Nanobody substitutions against an anti-sigma factor antagonist

The target is an anti-sigma factor antagonist from Flammeovirgaceae.

Target sequence: MSKVEVIQCDEGEFHVIKINGEVDAASSLEIDEVLEQVSKLFRNILVDCTGLTYISSAGIGVFTSRIDEWEEKGTSLVFFGMASNVETVFRILGLDQLLSIVTTIDEAKDLINGLQENS

Starting nanobody, numbered sequentially along the chain: EVQLLESGGGLVQPGGSLRLSCAASGRKLSRYVLAWFRQAPGKERELVSEIKLNGRTNYADSVKGRFTISRDNSKNTLYLQMNSLKPEDTAVYYCNAKTIIGGEWVDYWGQGTLVTVSS

The two are predicted to dock like this:
């Protein structure tokens, strides 16, 4: 019985990973397996955090360990829908400087694709 | 806070080439929609080229086929290769990075580098 549920779907050119529940060092192993599979897809990844209630620094590590690989592949990673307690963990660790975190899925898509009209 | 520093501007004859660089510090460029803008004397600042997080590029009609935007994430640097330069390309060229913070687009600008195309 896992504290976490990971749901995957495609949204156009994006691969969406929805995380429901709590991510700690133990439950993060399930996410790590998903991310290993997803890295082979060469797709831009949106992480839906709207159901994410808790994440530890060890849990965040499964994402941060892959940043360089994905940058080399041209794969973007954007998180959206974080509750304030979850976002605070990222900010305390300084990871808001390394990772893209926005509020909504539309913002995540806009950030990756850019807006049609830029000033 | 991302900080942007342009270089590579100068005086060049019509038909010549220049390569502009924009070195970034403080944040990784892979988190931003990146662009080059230019402003000629007495004119409004205009978009020259844009590269999105997913690597897709966009060019102003006046520079298509002559200019190439690119980035090197390992060097945290944005480039503009300018070929077949015309006197009309004379302008201060600005590096621009933008992202979404708190639901709003936020822009960061470099100081500019002058390109003069004159015989």
């Amino acid at each position: 019985m896992s504290k976490v549920e990971v749901i995957q779907c495609d949204e156009g050119e994006f691969h969406v990973i929805k995380i429901n529940g709590e991510v700690d060092a133990a439950s993060s192993l399930e996410i790590d397996e998903v991310l290993e599979q997803v890295s082979k897809l060469f797709r831009n990844i949106l992480v839906d955090c709207t159901g994410l209630t808790y994440i530890s620094s060890a849990g965040i590590g499964v994402f941060t360990s892959r940043i360089d690989e994905w940058e080399e592949k041209g794969t973007s990673l954007v998180f959206f829908g974080m509750a304030s307690n979850v976002e605070t963990v990222f900010r305390i660790l300084g990871l808001d400087q390394l990772l893209s975190i926005v509020t909504t899925i539309d913002e995540a898509k806009d950030l990756i694709n850019g807006l049609q009209e830029n000033s | 806070e991302v900080q942007l520093l342009e270089s590579g501007g100068g005086l060049v004859q019509p038909g010549g080439s220049l390569r502009l660089s924009c070195a970034a510090s403080g944040r990784k460029l892979s988190r931003y929609v990146l662009a080059w803008f230019r402003q000629a004397p007495g004119k409004e600042r205009e978009l020259v080229s844009e590269i999105k997080l997913n690597g897709r590029t966009n060019y102003a009609d006046s520079v298509k086929g002559r200019f190439t935007i690119s980035r090197d994430n390992s060097k945290n640097t944005l480039y503009l290769q300018m070929n077949s330069l015309k006197p009309e390309d004379t302008a201060v060229y600005y590096c621009n990075a933008k992202t979404i913070i708190g639901g709003e687009w936020v822009d960061y600008w470099g100081q500019g580098t002058l390109v003069t195309v004159s015989s």

All structures and binding effects here are computational predictions, and none has been measured experimentally.

1. Q: What follows from changing I to R at position 100, in the nanobody's CDR3? A: The substitution is disfavored by the calculation relative to the parent, meaning the best design so far. I100 rests against target E107, whereas the R variant cannot be placed reliably on the target. R might seem a natural partner for an acidic residue, but without a dependable pose the contacts cannot explain the result. The parent is kept.

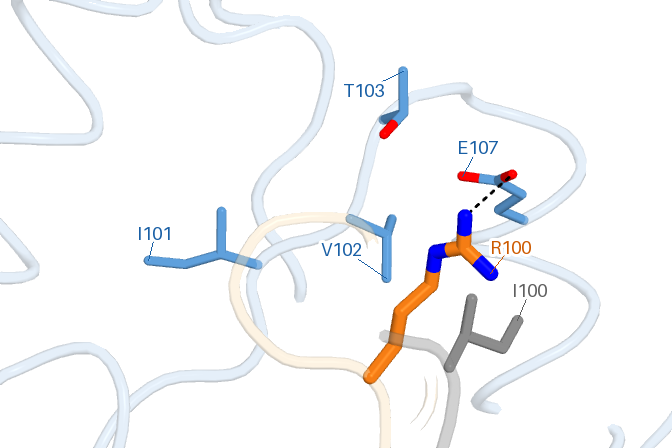
I to R at position 100, with the old side chain gray, the new one orange, and target I101, V102, T103 and E107 blue. Throughout, dashed lines are the polar contacts of just the one model drawn; the discussion ignores those that don't recur across predictions.

2. Q: How does the parent respond to L to I at position 53, in CDR2, together with I to L at position 100? A: The pair is predicted to be deleterious and is dropped. L53 lies against target L111 and I112, and its backbone hydrogen-bonds to target S76 and I112. The variant has no trustworthy pose. Both substitutions preserve size and hydrophobicity while moving a branch point, so shape may matter, but neither can be blamed individually.

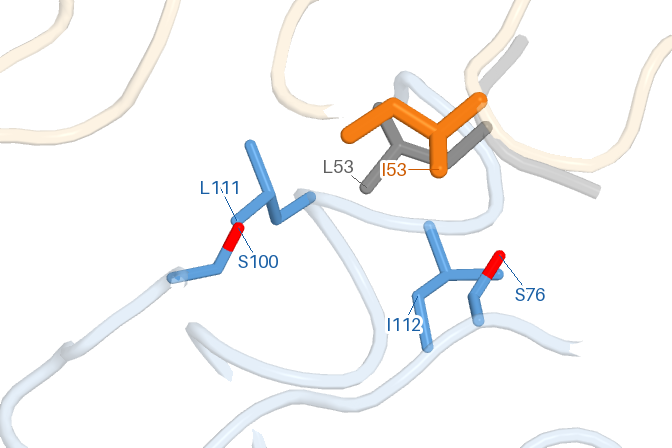
L to I at position 53, beside target S76, S100, L111 and I112.

3. Q: What is the effect of K to F at position 52, in CDR2? A: The modelled interaction gets stronger. F52 touches target N113 and G114, just as K52 did. Elsewhere, binder V33 meets target L111, binder L53 adds a backbone hydrogen bond to that residue, and binder R31 adds one to the backbone of target Q97, although binder N54 loses its bond to target N113. An uncharged side chain may let the loop settle more closely. F52 is carried forward.

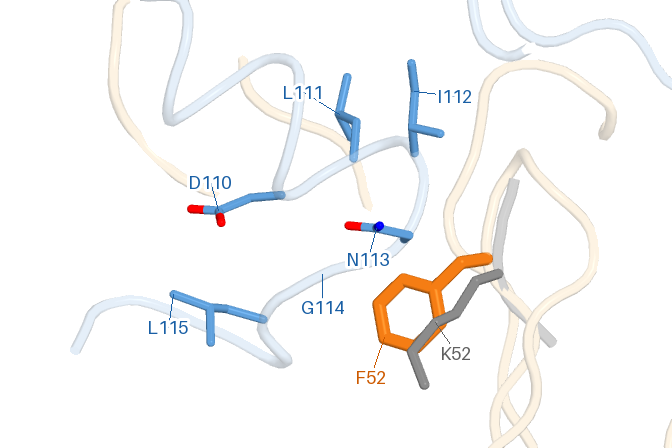
K to F at position 52, with the target stretch from D110 to L115.

4. Q: What happens with V to I at position 33, in CDR1? A: A large loss is predicted, so V33 stays. V33 touches target L111, and with I in its place the binding arrangement becomes uncertain. The side chains differ by only a methylene group, which suggests little spare room here, though no reliable structure shows a clash.

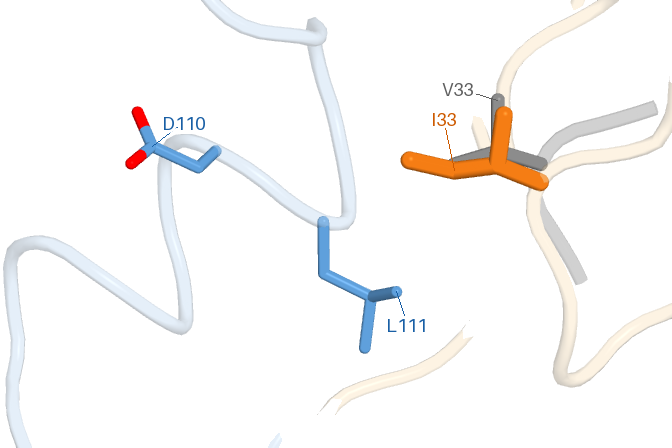
V to I at position 33, near target D110 and L111.

5. Q: How does R to L at position 31, in CDR1, compare with the parent? A: It is favored by the calculation. R31 hydrogen-bonds to the backbone of target D96 and Q97 and leans on target Q97 and L98. L31 gives up the hydrogen bonds, keeps the other contacts and also reaches target L99. This leucine-rich patch probably suits a nonpolar side chain better than a charged one, which is costly to strip of water. L31 joins the parent.

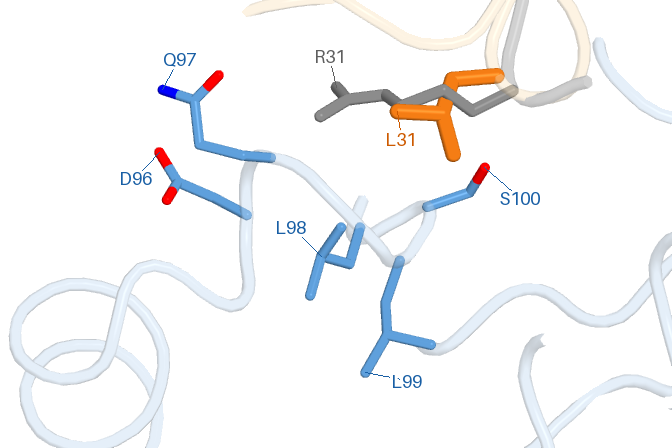
R to L at position 31, with target residues D96 through S100.

6. Q: What does R to I at position 56, in CDR2, do? A: The modelled interaction gets much weaker. R56 lies along target N113 and donates a hydrogen bond to its backbone, while I56 only grazes that residue. I is shorter and has no side-chain donor, so lost reach and lost bonding are both plausible causes. R56 is retained.

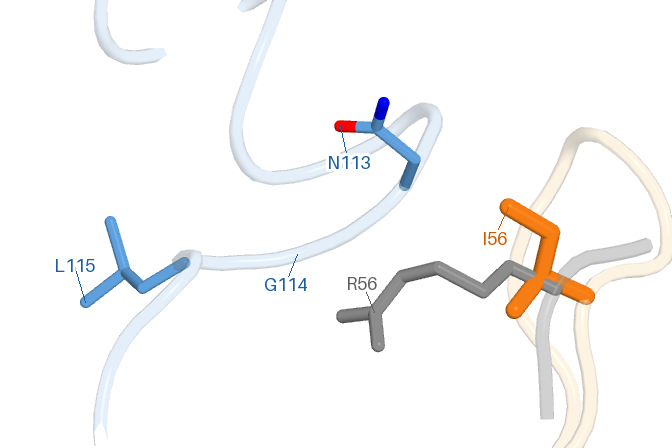
R to I at position 56, near target N113, G114 and L115.

7. Q: How does the design fare with L to S at position 53? A: The calculation strongly disfavors it, and L53 remains. In the parent, L53 combines backbone hydrogen bonds to target S76 and L111 with contact against target L111 and I112. The S variant finds no dependable placement. S could in principle make the same backbone bonds, so the likelier problem is the missing hydrophobic bulk.

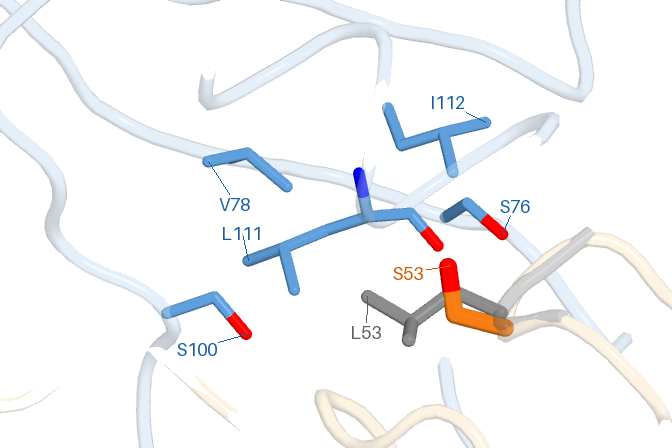
L to S at position 53, laid onto the parent's pose beside target S76, V78, S100, L111 and I112.

8. Q: What comes of F to L at position 52? A: The substitution is predicted to be neutral. L52 keeps contact with target N113 but not G114. Binder V33 loses touch with target L111, and binder L53 and N54 lose backbone bonds to target L111 and I112, respectively. In exchange, binder R27 bonds to the backbone of target D96, and binder W105 engages target G114 and L115. These shifts appear to balance, so a ring seems dispensable here. The parent keeps F52.

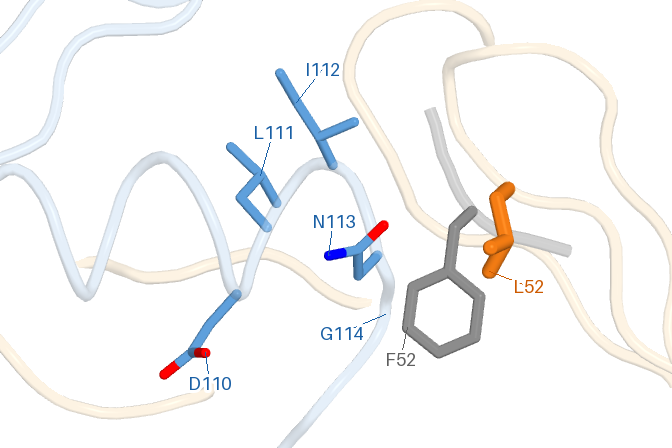
F to L at position 52, with target residues D110 through G114.

9. Q: What is the result of R to K at position 56? A: The modelled interaction is essentially unchanged. Like R56, K56 rests on target N113 and hydrogen-bonds to its backbone. Taken with trial 6, this suggests that the position needs a long side chain ending in a donor, though length, bonding and positive charge have not been separated. R56 stays in the parent.

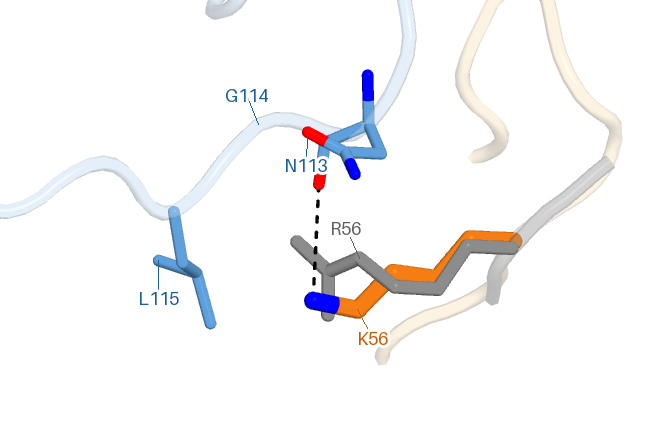
R to K at position 56, alongside target N113, G114 and L115.

10. Q: Where does I to Y at position 100 leave the design? A: It brings a predicted gain. In the current parent, I100 touches target E107 and L111. Y100 keeps both, extends to target V102 and D110, and hydrogen-bonds to D110. The surface mixes nonpolar and acidic residues, and Y plausibly serves both kinds, with a broad ring for the former and a hydroxyl for the latter. Y100 is adopted.

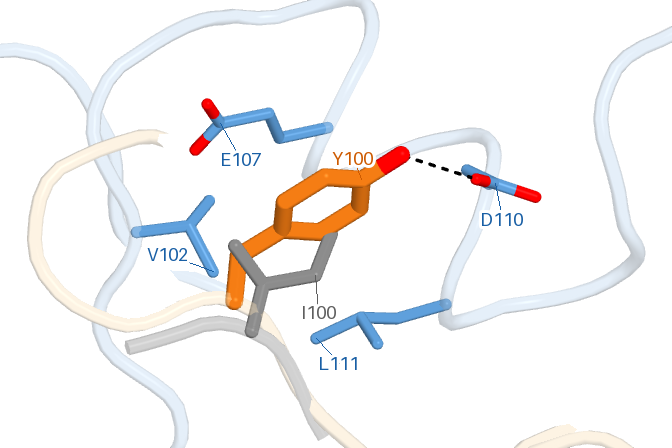
I to Y at position 100, among target V102, E107, D110 and L111.

11. Q: What happens when S to I at position 30, in CDR1, accompanies W to R at position 105, in CDR3? A: Together they are predicted to be beneficial. I30 replaces the hydrogen bond from S30 to target E71 with a nonpolar contact against the same residue. W105 lay against target L111, whereas R105 has no lasting partner on the target. Meanwhile binder K98 forms a salt bridge with target D110, the backbone of binder G103 bonds to target T103, and binder R56 no longer lies along target N113. CDR3 may be settling differently, but the credit cannot be divided between the substitutions. Both are carried forward.

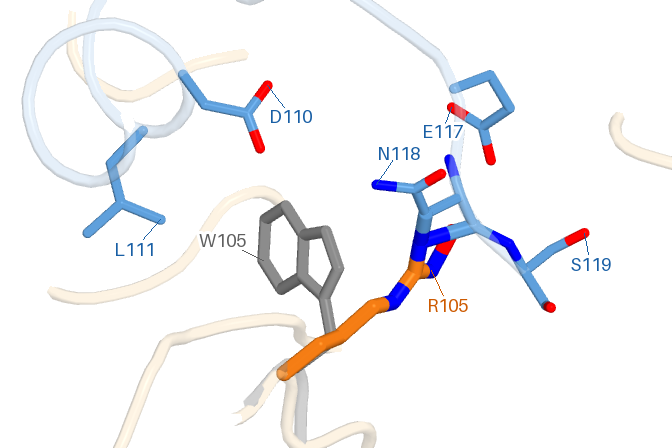
W to R at position 105, with target D110, L111, E117, N118 and S119.

12. Q: How does Y to R at position 100 affect this parent? A: The predicted loss is large. R100 forms a salt bridge with target E107 and still touches target V102, but it gives up the hydrogen bond to target D110 and the contacts with D110 and L111. The bridge from binder K98 to target D110 and the bond from binder N54 to target N113 also disappear. Pairing charges apparently cannot replace the coverage that Y provides, and Y100 is kept.

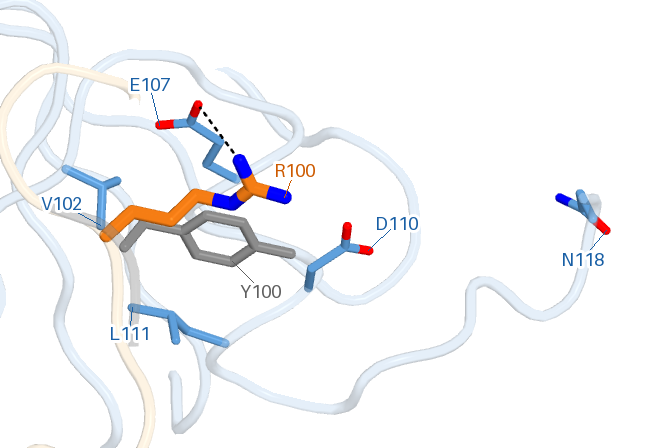
Y to R at position 100, near target V102, E107, D110 and L111.

13. Q: What follows from F to L at position 52 combined with L to F at position 53? A: The combination is strongly disfavored by the calculation and is discarded. L52 loses contact with target G114. F53 preserves the backbone bonds to target S76 and L111 and spreads onto target V78, S100 and I112, while binder K98 loses its bridge to target D110. Wider contact therefore need not mean a better fit. Since L52 was neutral in trial 8, suspicion falls on the bulkier F53, but that trial used an earlier parent.

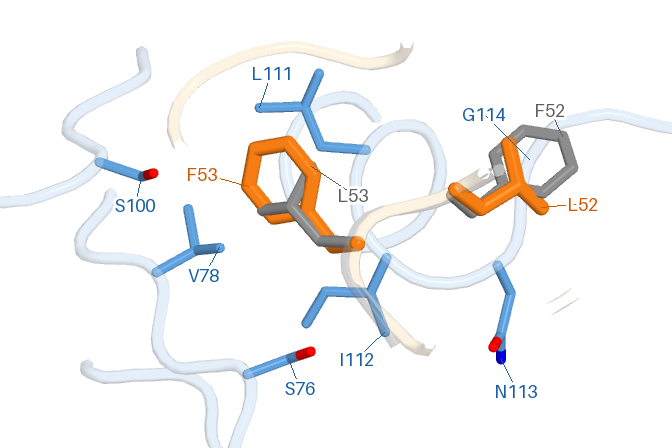
L to F at position 53 and F to L at position 52, with target S76, V78, S100 and L111 through G114.

14. Q: What does L to Y at position 53 do by itself? A: The modelled interaction becomes far weaker. Y53 makes backbone bonds with target L111 and I112, but it touches target S76 without the former hydrogen bond and loses the side-chain contact with L111. The nanobody shifts, separating binder R27 from target Q97, and binder K28 and I30 from target E71. The ring probably fits poorly enough to displace CDR1 as well. L53 is retained.

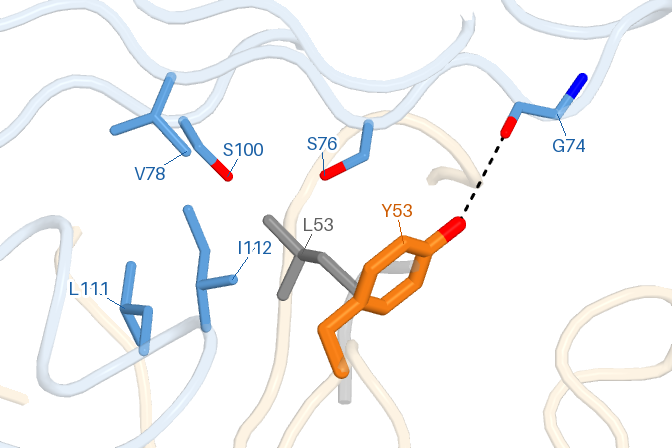
L to Y at position 53, beside target G74, S76, V78, S100, L111 and I112.

15. Q: How does Y to P at position 100 turn out? A: It is predicted to be highly deleterious, and the parent stands. Y100 spans target V102, E107, D110 and L111, while the P variant yields no credible pose. P lacks both the aromatic surface and the hydroxyl, and it restricts the backbone, so lost contact and a distorted CDR3 are both possible explanations.

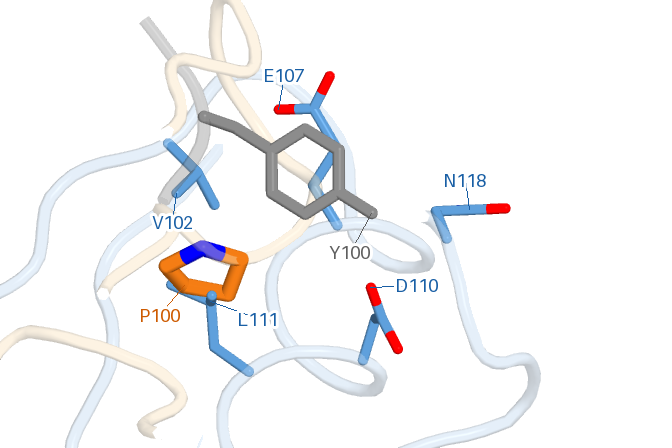
Y to P at position 100, laid onto the parent's pose near target V102, E107, D110 and L111.

16. Q: What is the effect of R to H at position 27, in CDR1, together with R to W at position 105? A: The pair gives a large predicted loss and is not kept. H27 touches target Q97 as R27 did, W105 regains target L111, and binder L31 reaches target S100. However, the bridge from binder K98 to target D110 and the bond from binder G103 to target T103 vanish. Both appeared when R105 arrived in trial 11, hinting that position 105 influences how CDR3 sits, but neither trial isolates it.

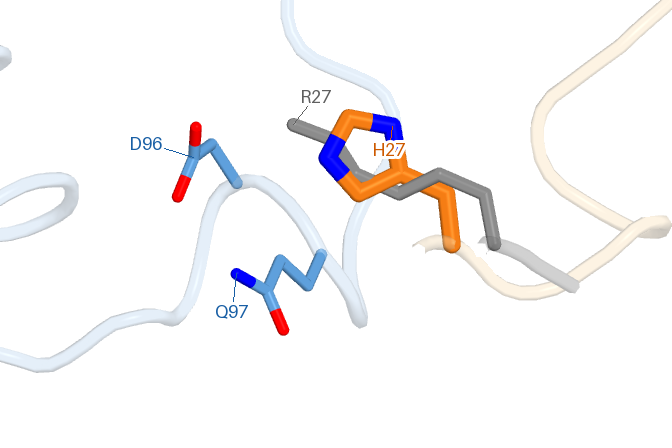
R to H at position 27, next to target D96 and Q97.

17. Q: What happens with Y to I at position 100, which restores the starting residue? A: The calculation disfavors it by a wide margin. I100 still touches target V102, E107 and L111, but no longer touches or bonds to target D110. Binder K98 loses its bridge to that residue, and binder N54 its bond to target N113. A new bridge from binder R105 to target D110 and a backbone bond from binder L53 to target I112 do not compensate. Nonpolar contact alone seems insufficient to match Y100, which stays.

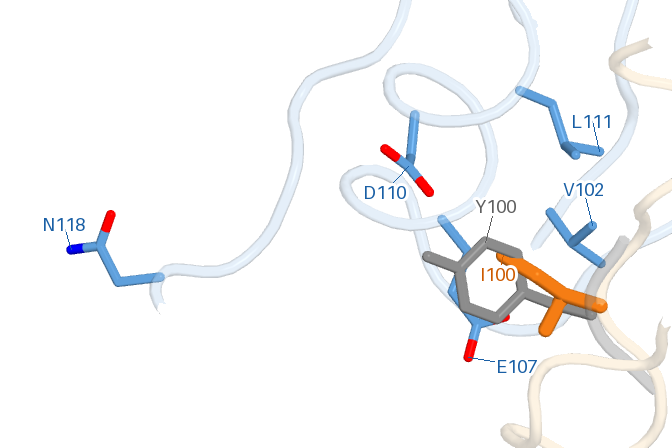
Y to I at position 100, with target V102, E107, D110 and L111.

The best design overall comes from trial 11 and carries I30, L31, F52, Y100 and R105. It is predicted to bind far better than the starting nanobody, and its interface is modelled with confidence.

Final sequence: EVQLLESGGGLVQPGGSLRLSCAASGRKLILYVLAWFRQAPGKERELVSEIFLNGRTNYADSVKGRFTISRDNSKNTLYLQMNSLKPEDTAVYYCNAKTYIGGERVDYWGQGTLVTVSS

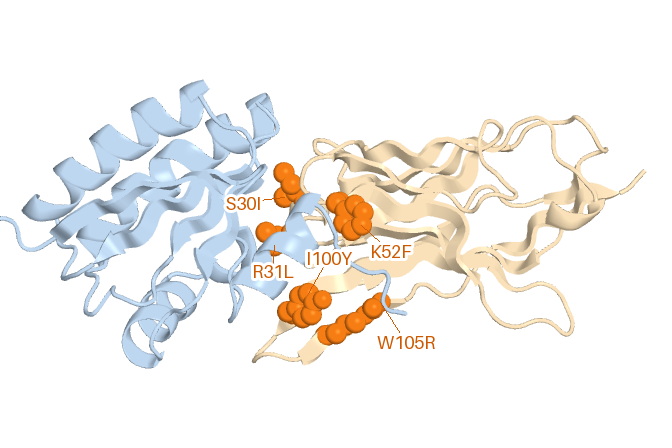
The whole final complex, with the target pale blue, the nanobody pale orange, and side chains that differ from the start as orange spheres.

The predictions favor a binder that closely surrounds target L111, using V33, L53 and Y100, while the backbones of binder L53 and N54 hydrogen-bond to target S76, L111 and I112. Position 100 does best with Y, which covers target V102 and E107 and bonds to target D110, alongside a salt bridge from binder K98. Near target N113, the calculation prefers a hydrophobic F or L at position 52 and a long donor, R or K, at position 56. In CDR1, it favors L31 against target Q97 and L99, with binder K28 bridging to target E71. I30 and R105 are supported only as a pair.

The predictions argue against enlarging V33, placing a small polar or aromatic residue at position 53, putting I at position 56, or replacing Y100 with R, P or I. On this surface, side chains that fit without disturbing their neighbors appear to be favored over those that simply add a charge pair or touch more residues.